The target is a helix-turn-helix conjugative transposon-like domain-containing protein from Paenibacillus.

Target sequence: MEEQDAKRNEAEDREIEQLIERIVVDHDEQAMLAFLALFEEDMNVLSKYMRMSKDDAMQSLKLGLLEMVLNNQVIKNRKSKRK

Starting antibody Fv, numbered sequentially along each of its heavy (H:) and light (L:) chains: VH: EVQLVESGGGLVQPGGSLRLSCAASGFTISNYLMNWVRQAPGKGLEWVGEINPLLLRGTTHYAESVKGRFTISRDDSKNSLYLQMNSLKTEDTAVYYCARLGNMGLRVYDPNYREAPWGQGTTVTVSS VL: DIVMTQTPLSLSVTPGQPASISCKSSQSLLNSNGITFLNWVLQKPGQSPQRLIYEASKRQSGVPDRFSGSGSGTDFTLKISRVEAEDVGVYYCMQSLELPTFGQGTKLEIK

In silico complex, binder last:
């Protein structure tokens, strides 16, 4: 279970890295949409815990994700996958 | 296995300053809402403050008893959380813990997002 | 701030007997998305706190099933069906709907 989850996390990290490069380097709108889609379920779950309306929370999360990409800030779980 | 380790506690005189550190391992600290909680000798738990994940711009909130004197910060390159304590008072004497108190995390990339780790604590004594 | 009130503040239990701890909040802990932000935390002697229950009734991984949480709105209960010696410590309820606040704690002892 943990080994399988770690392998999946590594593959997802590589996919995310490729999307980030396309967004930053190529200004690729399709990569931006694919990037947001990868986080949609996580954003839906997180939004339930935020101290604001669901709609405001989703907007804030999408903006935050895009800002992290544009500021070259990574949300990968690199440090957690080698245990 | 997620882990938090606090350090930097010590003896300080009233009016002094001290900076606490919390090193995280097994997860990326900037993906989570992080908290400082303290416990005065023989007393209960008291929430001190929080720093939001980077996704929410790392905004901070503080308990009224420490607002204006304490500052929470994060260094993502060191995967570490900090508590800068200024204008210390004797009532700030406590064991200080860093902790994840809730379930806020990007679960696609962290199988441990439901963990709620606490560190071992670091002791701050404010005495003349 | 949301005030959390625990009763009793101290509890002495014969091993094998049940224990029950009550927690009342000054306002509802249910948010608009159906999540109840009530947590139970145990601090064993000489140890750091550890979360036992989140969302009022969900057990943290590794917590024995003799621990159960229940309640809704403003009234919550932690039950231990059969107390064991390792259960001694101080139990706190804590809300995370807003800026977190803790109850006063309930000290559980073996008699």
């Amino acid at each position: 279970m943990e080994e399988q989850d770690a392998k999946r996390n590594e593959a997802e990290d590589r996919e995310i890295e490729q999307l980030i490069e396309r967004i930053v380097v190529d200004h690729d709108e399709q990569a931006m949409l694919a990037f947001l889609a990868l986080f949609e379920e996580d954003m839906n779950v997180l939004s339930k815990y935020m101290r604001m309306s669901k709609d405001d929370a989703m907007q804030s999360l999408k903006l935050g994700l895009l800002e992290m990409v544009l500021n070259n800030q990574v949300i990968k779980n690199r440090k957690s996958k080698r245990k | 296995e997620v882990q938090l380790v606090e350090s930097g506690g010590g003896l300080v005189q009233p009016g002094g300053s001290l900076r606490l550190s919390c090193a995280a391992s097994g997860f990326t600290i900037s993906n989570y809402l992080m908290n400082w909680v303290r416990q005065a000798p023989g007393k209960g738990l008291e929430w001190v403050g929080e720093i939001n994940p980077l996704l929410l711009r790392g905004t901070t909130h503080y308990a009224e008893s420490v607002k204006g004197r304490f500052t929470i910060s994060r260094d993502d390159s060191k995967n570490s959380l900090y508590l800068q304590m200024n204008s210390l008072k004797t009532e700030d004497t406590a064991v200080y813990y860093c902790a994840r108190l809730g379930n806020m995390g990007l679960r696609v990339y962290d199988p441990n997002y439901r963990e709620a780790p606490w560190g071992q604590g670091t002791t701050v004594t404010v005495s003349s | 701030d949301i005030v959390m009130t625990q009763t009793p503040l101290s509890l002495s239990v014969t091993p094998g007997q049940p224990a029950s701890i009550s927690c009342k909040s000054s306002q509802s802990l249910l948010n608009s998305n159906g999540i109840t932000f009530l947590n139970w935390v145990l601090q064993k002697p000489g140890q750091s706190p550890q979360r036992l229950i989140y969302e009022a009734s969900k057990r943290q991984s590794g917590v024995p099933d003799r621990f159960s949480g229940s309640g809704s709105g403003t009234d919550f209960t932690l039950k231990i069906s059969r107390v064991e010696a390792e259960d001694v410590g101080v139990y706190y309820c804590m809300q995370s709907l807003e800026l977190p606040t803790f109850g006063q704690g309930t000290k559980l002892e073996i008699k």

All structures and outcomes here are computed rather than measured, with each effect reflecting how a predicted interface is rated.

## Step 1: H:p.Glu50Gln

H:Glu50 in CDR-H2 forms a salt bridge with target Arg51. With glutamine in its place, the design ranks far lower, and the start remains the parent sequence. The variant cannot be placed reliably on the target. Glutamine keeps the size but drops the charge, which suggests that the charge pair anchors the complex.

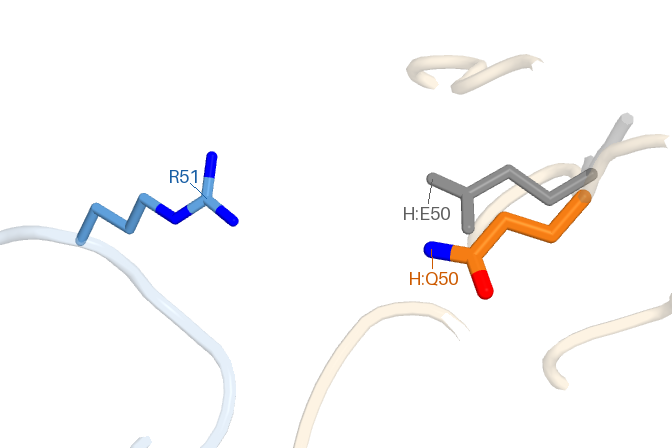
H:p.Glu50Gln beside target Arg51, with the old side chain gray, the new one orange and the target blue. Only one of the repeated predictions is pictured each time, with dashes for its possible hydrogen bonds; the text counts only contacts that most of the models share.

## Step 2: H:p.Met104Leu

In CDR-H3, H:Met104 lies against target Leu46, Tyr49 and Met50. Leucine ranks about level and is not kept. Of those partners it retains only Leu46, so a shorter hydrophobic side chain appears sufficient.

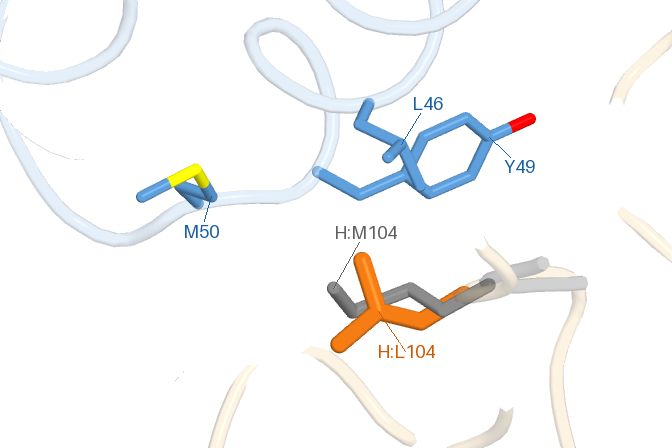
H:p.Met104Leu with target Leu46, Tyr49 and Met50.

## Step 3: H:p.Tyr109Arg

H:Tyr109 in CDR-H3 rests on target Phe39 and Asn77. The arginine variant ranks higher and becomes the parent sequence. H:Arg109 sits near target Arg8, a normally unfavorable pairing of like charges, while H:Arg107 takes over the contact with Phe39. That rearrangement may help, but the contacts do not clearly explain the gain.

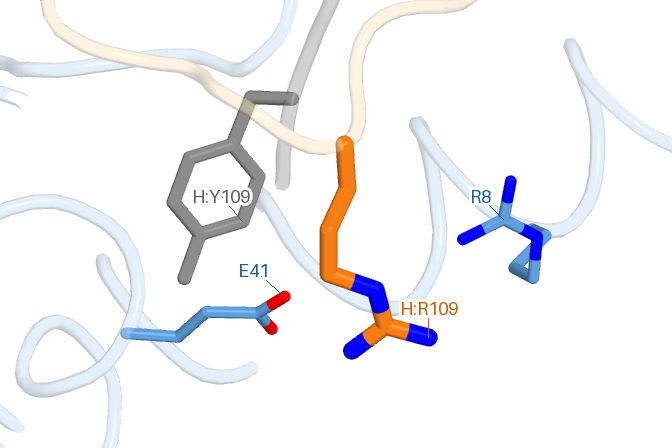
H:p.Tyr109Arg with target Arg8 and Glu41, the old binder overlaid on the new pose.

## Step 4: H:p.Leu106Thr and L:p.Leu99Val

H:Leu106 in CDR-H3 contacts target Ile75, and L:Leu99 in CDR-L3 grazes target Arg51. Mutating both leaves the rank essentially unchanged, and neither mutation is carried forward.

H:Thr106 only brushes target Asp42 and Leu46, and L:Val99 has no lasting partner. L:Asn33 gains a hydrogen bond to the target Lys48 backbone, while H:Met104 loses target Met50. These changes may offset each other.

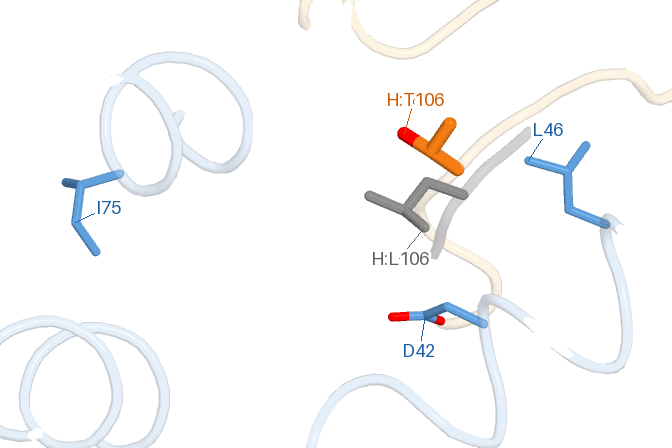
H:p.Leu106Thr with target Asp42, Leu46 and Ile75.

## Step 5: H:p.Arg57Tyr

H:Arg57 in CDR-H2 makes a salt bridge to target Glu67. Tyrosine ranks about the same, so the parent sequence stands. The new residue lies against Glu67 and hydrogen-bonds to it, plausibly compensating for the lost charge pair. H:Leu106 also picks up target Asp42.

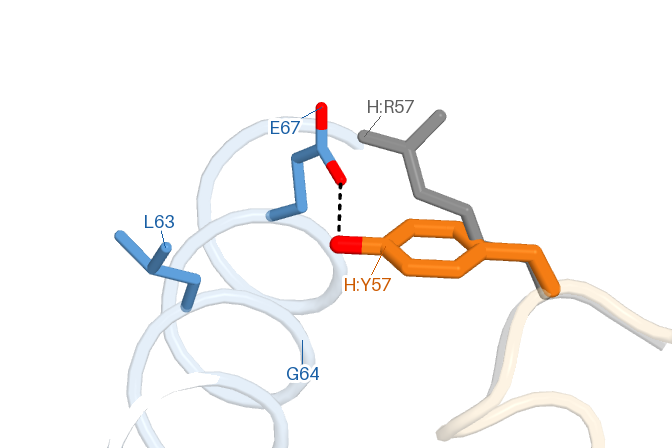
H:p.Arg57Tyr with target Leu63, Gly64 and Glu67.

## Step 6: H:p.Pro53Leu

H:Pro53 in CDR-H2 has no consistent contact with the target. Leucine ranks higher and joins the parent sequence. It only just reaches target Leu46, so direct contact explains little. Removing proline's backbone constraint may let the loop settle better.

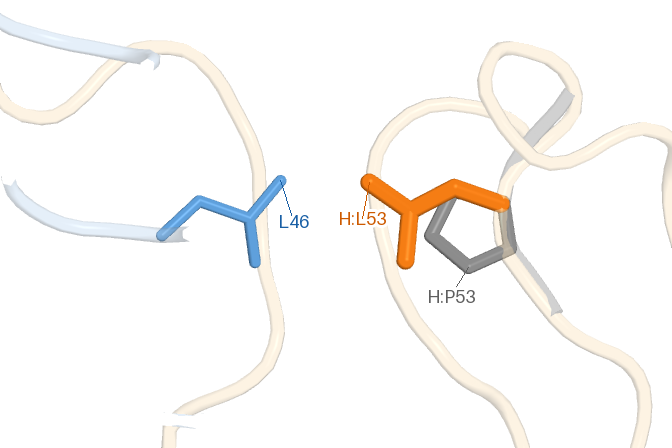
H:p.Pro53Leu with target Leu46.

## Step 7: H:p.Gly105Leu

H:Gly105 in CDR-H3 makes marginal contact with target Leu46. The leucine variant ranks far lower and is dropped. Its contact with Leu46 is equally marginal, leaving the fall unexplained. A bulky hydrophobic group may be hard to accommodate in this version of the loop.

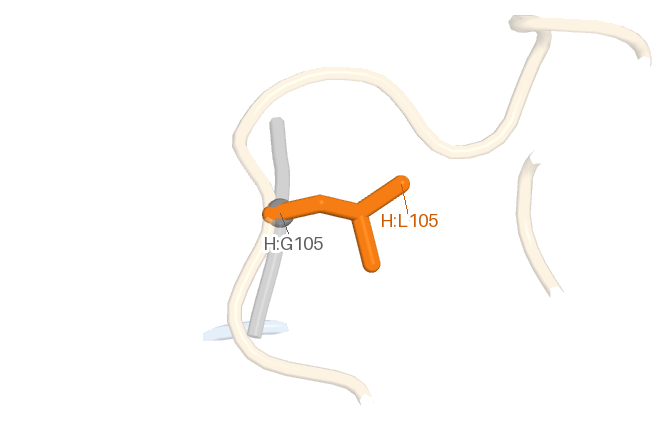
H:p.Gly105Leu, with no target residue near enough to draw.

## Step 8: H:p.Gly105Glu and H:p.Leu106Tyr

In the parent sequence, H:Gly105 skims target Leu46, and H:Leu106 now sits against target Phe39 and Asp42. Together the mutations rank higher, and both are carried forward.

The pose shifts. H:Tyr106 nestles against target Phe39, Met68 and Ile75 and hydrogen-bonds to the Ile75 backbone, whereas H:Glu105 still only skims Leu46. H:Asn31 gains contact with target Ile75 and a hydrogen bond to Ser80, H:Arg107 hydrogen-bonds to target Asn77, and H:Tyr113 loses target Val45. Tyrosine's ring and hydroxyl seem suited to a hydrophobic patch bordered by exposed backbone, although this step cannot divide the credit between the mutations.

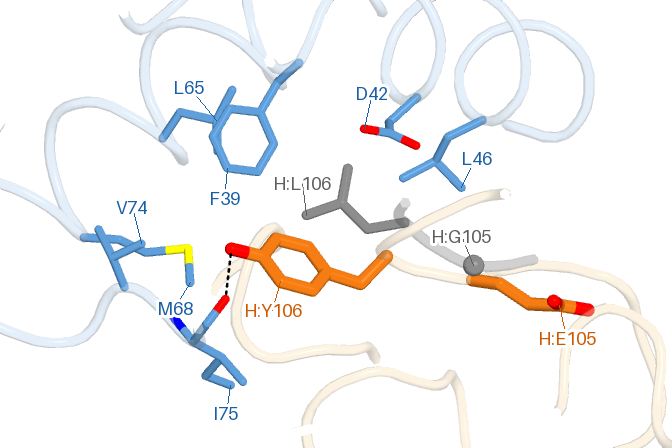
H:p.Gly105Glu and H:p.Leu106Tyr with target residues including Phe39, Leu46, Met68 and Ile75.

## Step 9: H:p.Thr28Ala

H:Thr28 in CDR-H1 touches target Ile75 and hydrogen-bonds to the backbone of target Lys79. Alanine ranks far lower, so threonine stays. H:Ala28 keeps neither contact, H:Asn31 loses target Ile75 and Ser80, and H:Tyr106 loses target Met68. Threonine's methyl and hydroxyl groups probably help hold the target's C-terminal stretch against CDR-H1.

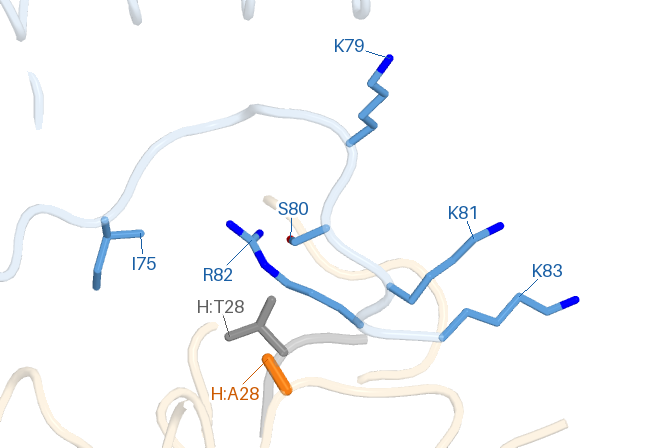
H:p.Thr28Ala with target Ile75 and Lys79 through Lys83.

## Step 10: H:p.Phe27Gly

H:Phe27 in CDR-H1 has only a glancing contact with target Ser80. Glycine ranks much lower and is not adopted. It has no stable partner, and the pose moves. H:Tyr106 gains target Leu46, but the hydrogen bonds to target Lys79 and Ser80 disappear, as does H:Asn31's contact with Ile75. The ring likely supports the loop from within.

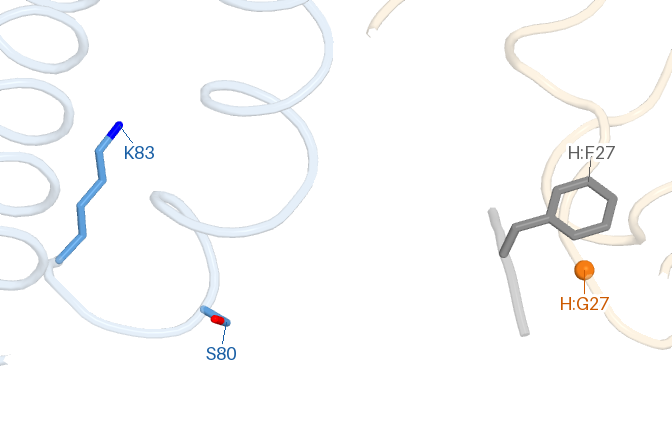
H:p.Phe27Gly with target Ser80 and Lys83.

## Step 11: L:p.Leu99Tyr

L:Leu99 sits at the fringe of target Arg51. The tyrosine variant ranks far below the parent sequence and is set aside. Its ring presses against Arg51, yet the CDR-H1 hydrogen bonds to target Lys79 and Ser80 vanish, along with H:Arg109's packing against target Arg8. Since valine is tolerated in step 4's pair, the added bulk may be responsible.

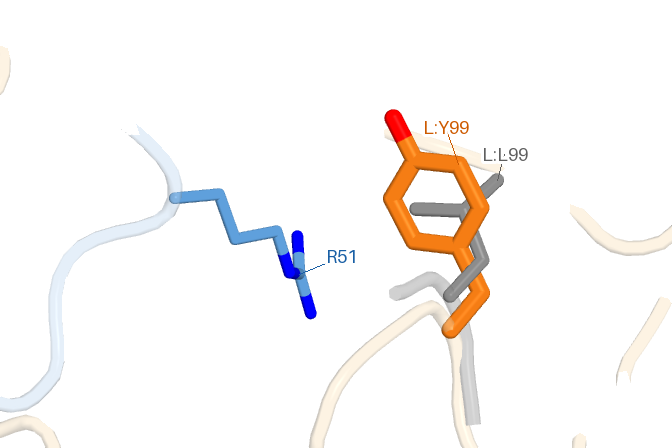
L:p.Leu99Tyr with target Arg51.

## Step 12: H:p.Ser30Phe

H:Ser30 in CDR-H1 lightly touches target Ile75. With phenylalanine the design ranks far lower, and serine is retained. The ring finds no steady partner, and the altered pose lacks the hydrogen bonds to target Lys79 and Ser80 and H:Asn31's contact with Ile75. There may be too little room for it in the parent arrangement.

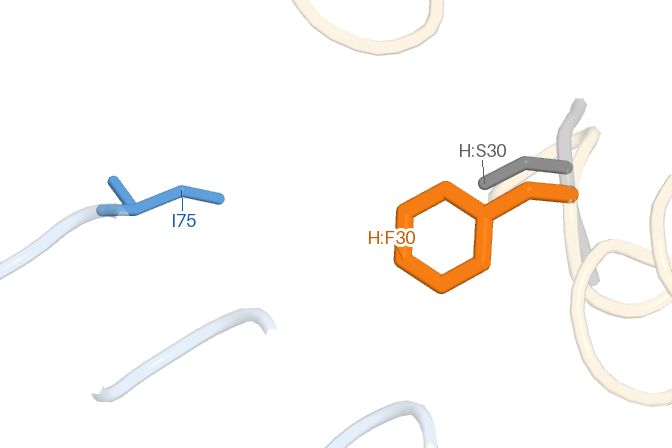
H:p.Ser30Phe with target Ile75.

## Step 13: H:p.Glu50Gln and L:p.Asn33Asp

H:Glu50 pairs with target Arg51, while L:Asn33 in CDR-L1 leans on target Lys48. The double mutant ranks far lower and is discarded. No reliable pose emerges. Losing the salt bridge is the likely cause, given step 1. Aspartate could in principle attract Lys48, but it brings no rescue, and its own effect is unknown.

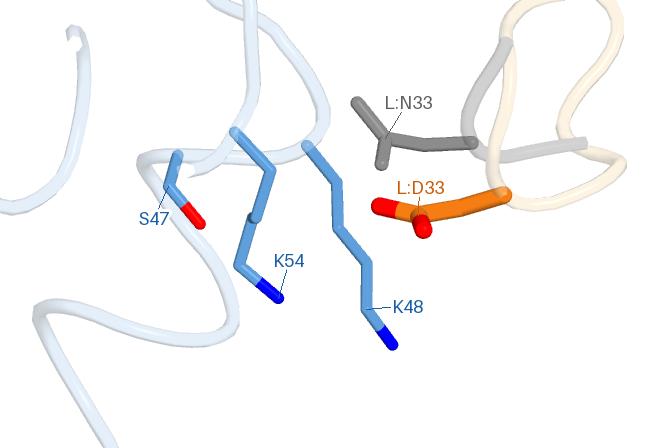
L:p.Asn33Asp with target Ser47, Lys48 and Lys54, the variant overlaid on the parent pose.

## Step 14: H:p.Gly26Glu

H:Gly26 in CDR-H1 just reaches target Lys83. Glutamate ranks much lower, leaving the parent sequence unchanged. Despite the basic residues nearby, it forms no lasting contact. The binder repositions, H:Thr28 loses its bond to target Lys79, and H:Asn31 releases target Ile75 and Ser80. The loop may need a backbone shape that glycine adopts more easily.

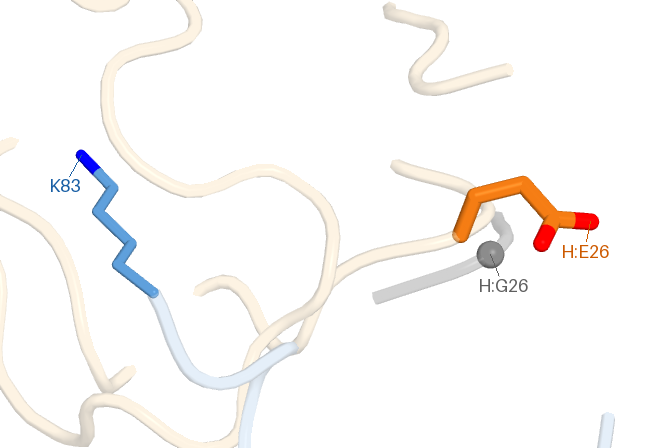
H:p.Gly26Glu with target Lys83.

## Step 15: H:p.Arg109Ser

H:Arg109 now lies against target Arg8 despite their like charges, hydrogen-bonds to target Asn9 and forms a salt bridge with target Glu12. Serine ranks far lower and is not kept.

H:Ser109 merely grazes target Asp42. H:Tyr106 gains Asp42, H:Asn31 trades target Ile75 and Ser80 for a hydrogen bond to the Lys76 backbone, and H:Thr28 loses its bond to target Lys79. Arginine's reach and charge appear important for engaging the target's N-terminal helix.

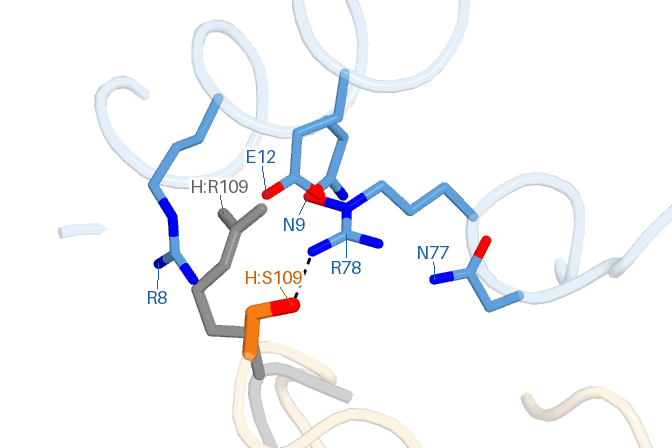
H:p.Arg109Ser with target Arg8, Asn9, Glu12, Asn77 and Arg78.

## Step 16: H:p.Glu105Thr

H:Glu105 has only slight contact with target Leu46. Threonine ranks on a par with it, and glutamate stays. The slight contact persists, although H:Met104 loses target Met50, H:Arg109 its packing against target Arg8, and H:Arg114 its hydrogen bond to target Tyr49. The negative charge seems dispensable, which points toward H:Tyr106 as the main contributor in step 8 without proving it.

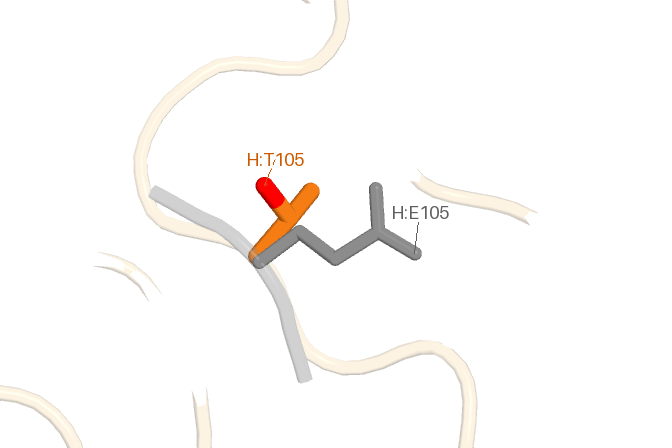
H:p.Glu105Thr, with no target residue within drawing range.

## Step 17: H:p.Asn103Glu

H:Asn103 in CDR-H3 rests against target Tyr49. The glutamate variant ranks far lower and is dropped. It still touches Tyr49, but the hydrogen bonds to target Lys79 and Ser80 are lost, as is H:Tyr106's contact with target Met68. The local contact does not explain this. One possibility is repulsion from L:Glu55, which also meets Tyr49.

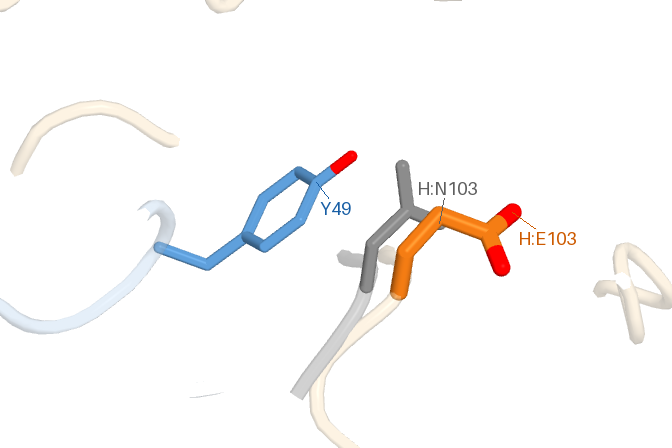
H:p.Asn103Glu with target Tyr49.

## Step 18: H:p.Leu54Phe

H:Leu54 in CDR-H2 fits against target Met68 and Gln73. Phenylalanine ranks much lower, so leucine remains. The ring keeps Met68 but exchanges Gln73 for Asn77. In the shifted pose, H:Thr28 loses its bond to target Lys79, and H:Asn31 loses target Ile75 and Ser80. The larger side chain probably displaces this C-terminal stretch.

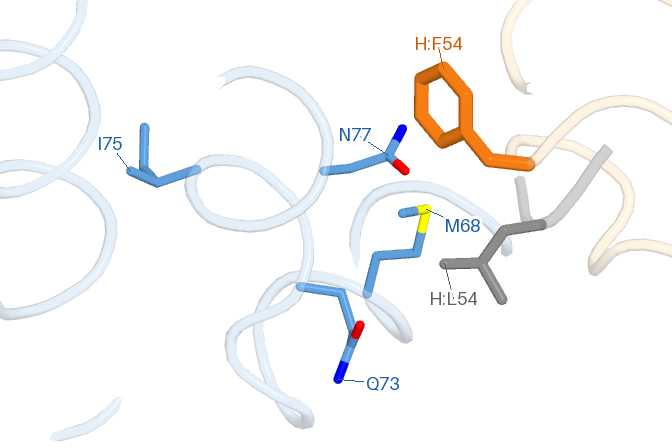
H:p.Leu54Phe with target Met68, Gln73, Ile75 and Asn77.

## What the predictions favor

The best design carries H:p.Pro53Leu, H:p.Gly105Glu, H:p.Leu106Tyr and H:p.Tyr109Arg. It ranks far higher than the start, and its interface is predicted with confidence.

Final sequence: VH: EVQLVESGGGLVQPGGSLRLSCAASGFTISNYLMNWVRQAPGKGLEWVGEINLLLLRGTTHYAESVKGRFTISRDDSKNSLYLQMNSLKTEDTAVYYCARLGNMEYRVRDPNYREAPWGQGTTVTVSS VL: DIVMTQTPLSLSVTPGQPASISCKSSQSLLNSNGITFLNWVLQKPGQSPQRLIYEASKRQSGVPDRFSGSGSGTDFTLKISRVEAEDVGVYYCMQSLELPTFGQGTKLEIK

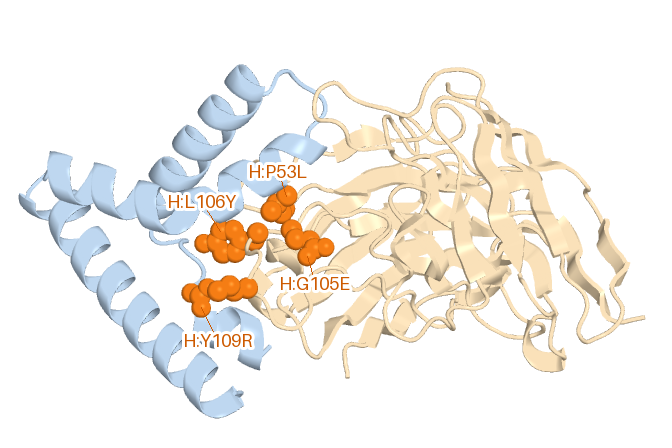
The final complex, with the target pale blue, the binder pale orange and side chains that differ from the start as orange spheres.

The predictions favor a hydrophobic center. H:Leu54, H:Leu55 and H:Leu56 cover target Met50, Leu61, Leu65 and Met68, and methionine or leucine at H:104 meets target Leu46. H:Tyr106, alongside glutamate or threonine at H:105, spans target Phe39, Met68 and Ile75. Leucine is preferred to proline at H:53. CDR-L1, L:Glu55 and a neutral H:Asn103 surround target Lys48 and Tyr49.

Around this center, they favor an acid at H:50 for target Arg51, arginine at H:109 for target Asn9 and Glu12, and arginine or tyrosine at H:57 for target Glu67. H:Arg107 adds modelled salt bridges to target Glu12 and Asp42. The small polar residues H:Thr28 and H:Asn31 hold target Lys79 and Ser80 through hydrogen bonds that many low-ranking variants lose.

They disfavor neutralizing H:Glu50, trimming H:Phe27, H:Thr28 or H:Arg109, and placing glutamate at H:26 or H:103. Aromatic bulk at H:30, H:54 or L:99 also ranks far lower, as does leucine at H:105 beside H:Leu106. Several of these positions scarcely meet the target, so sparse contact does not mean a residue is free to change.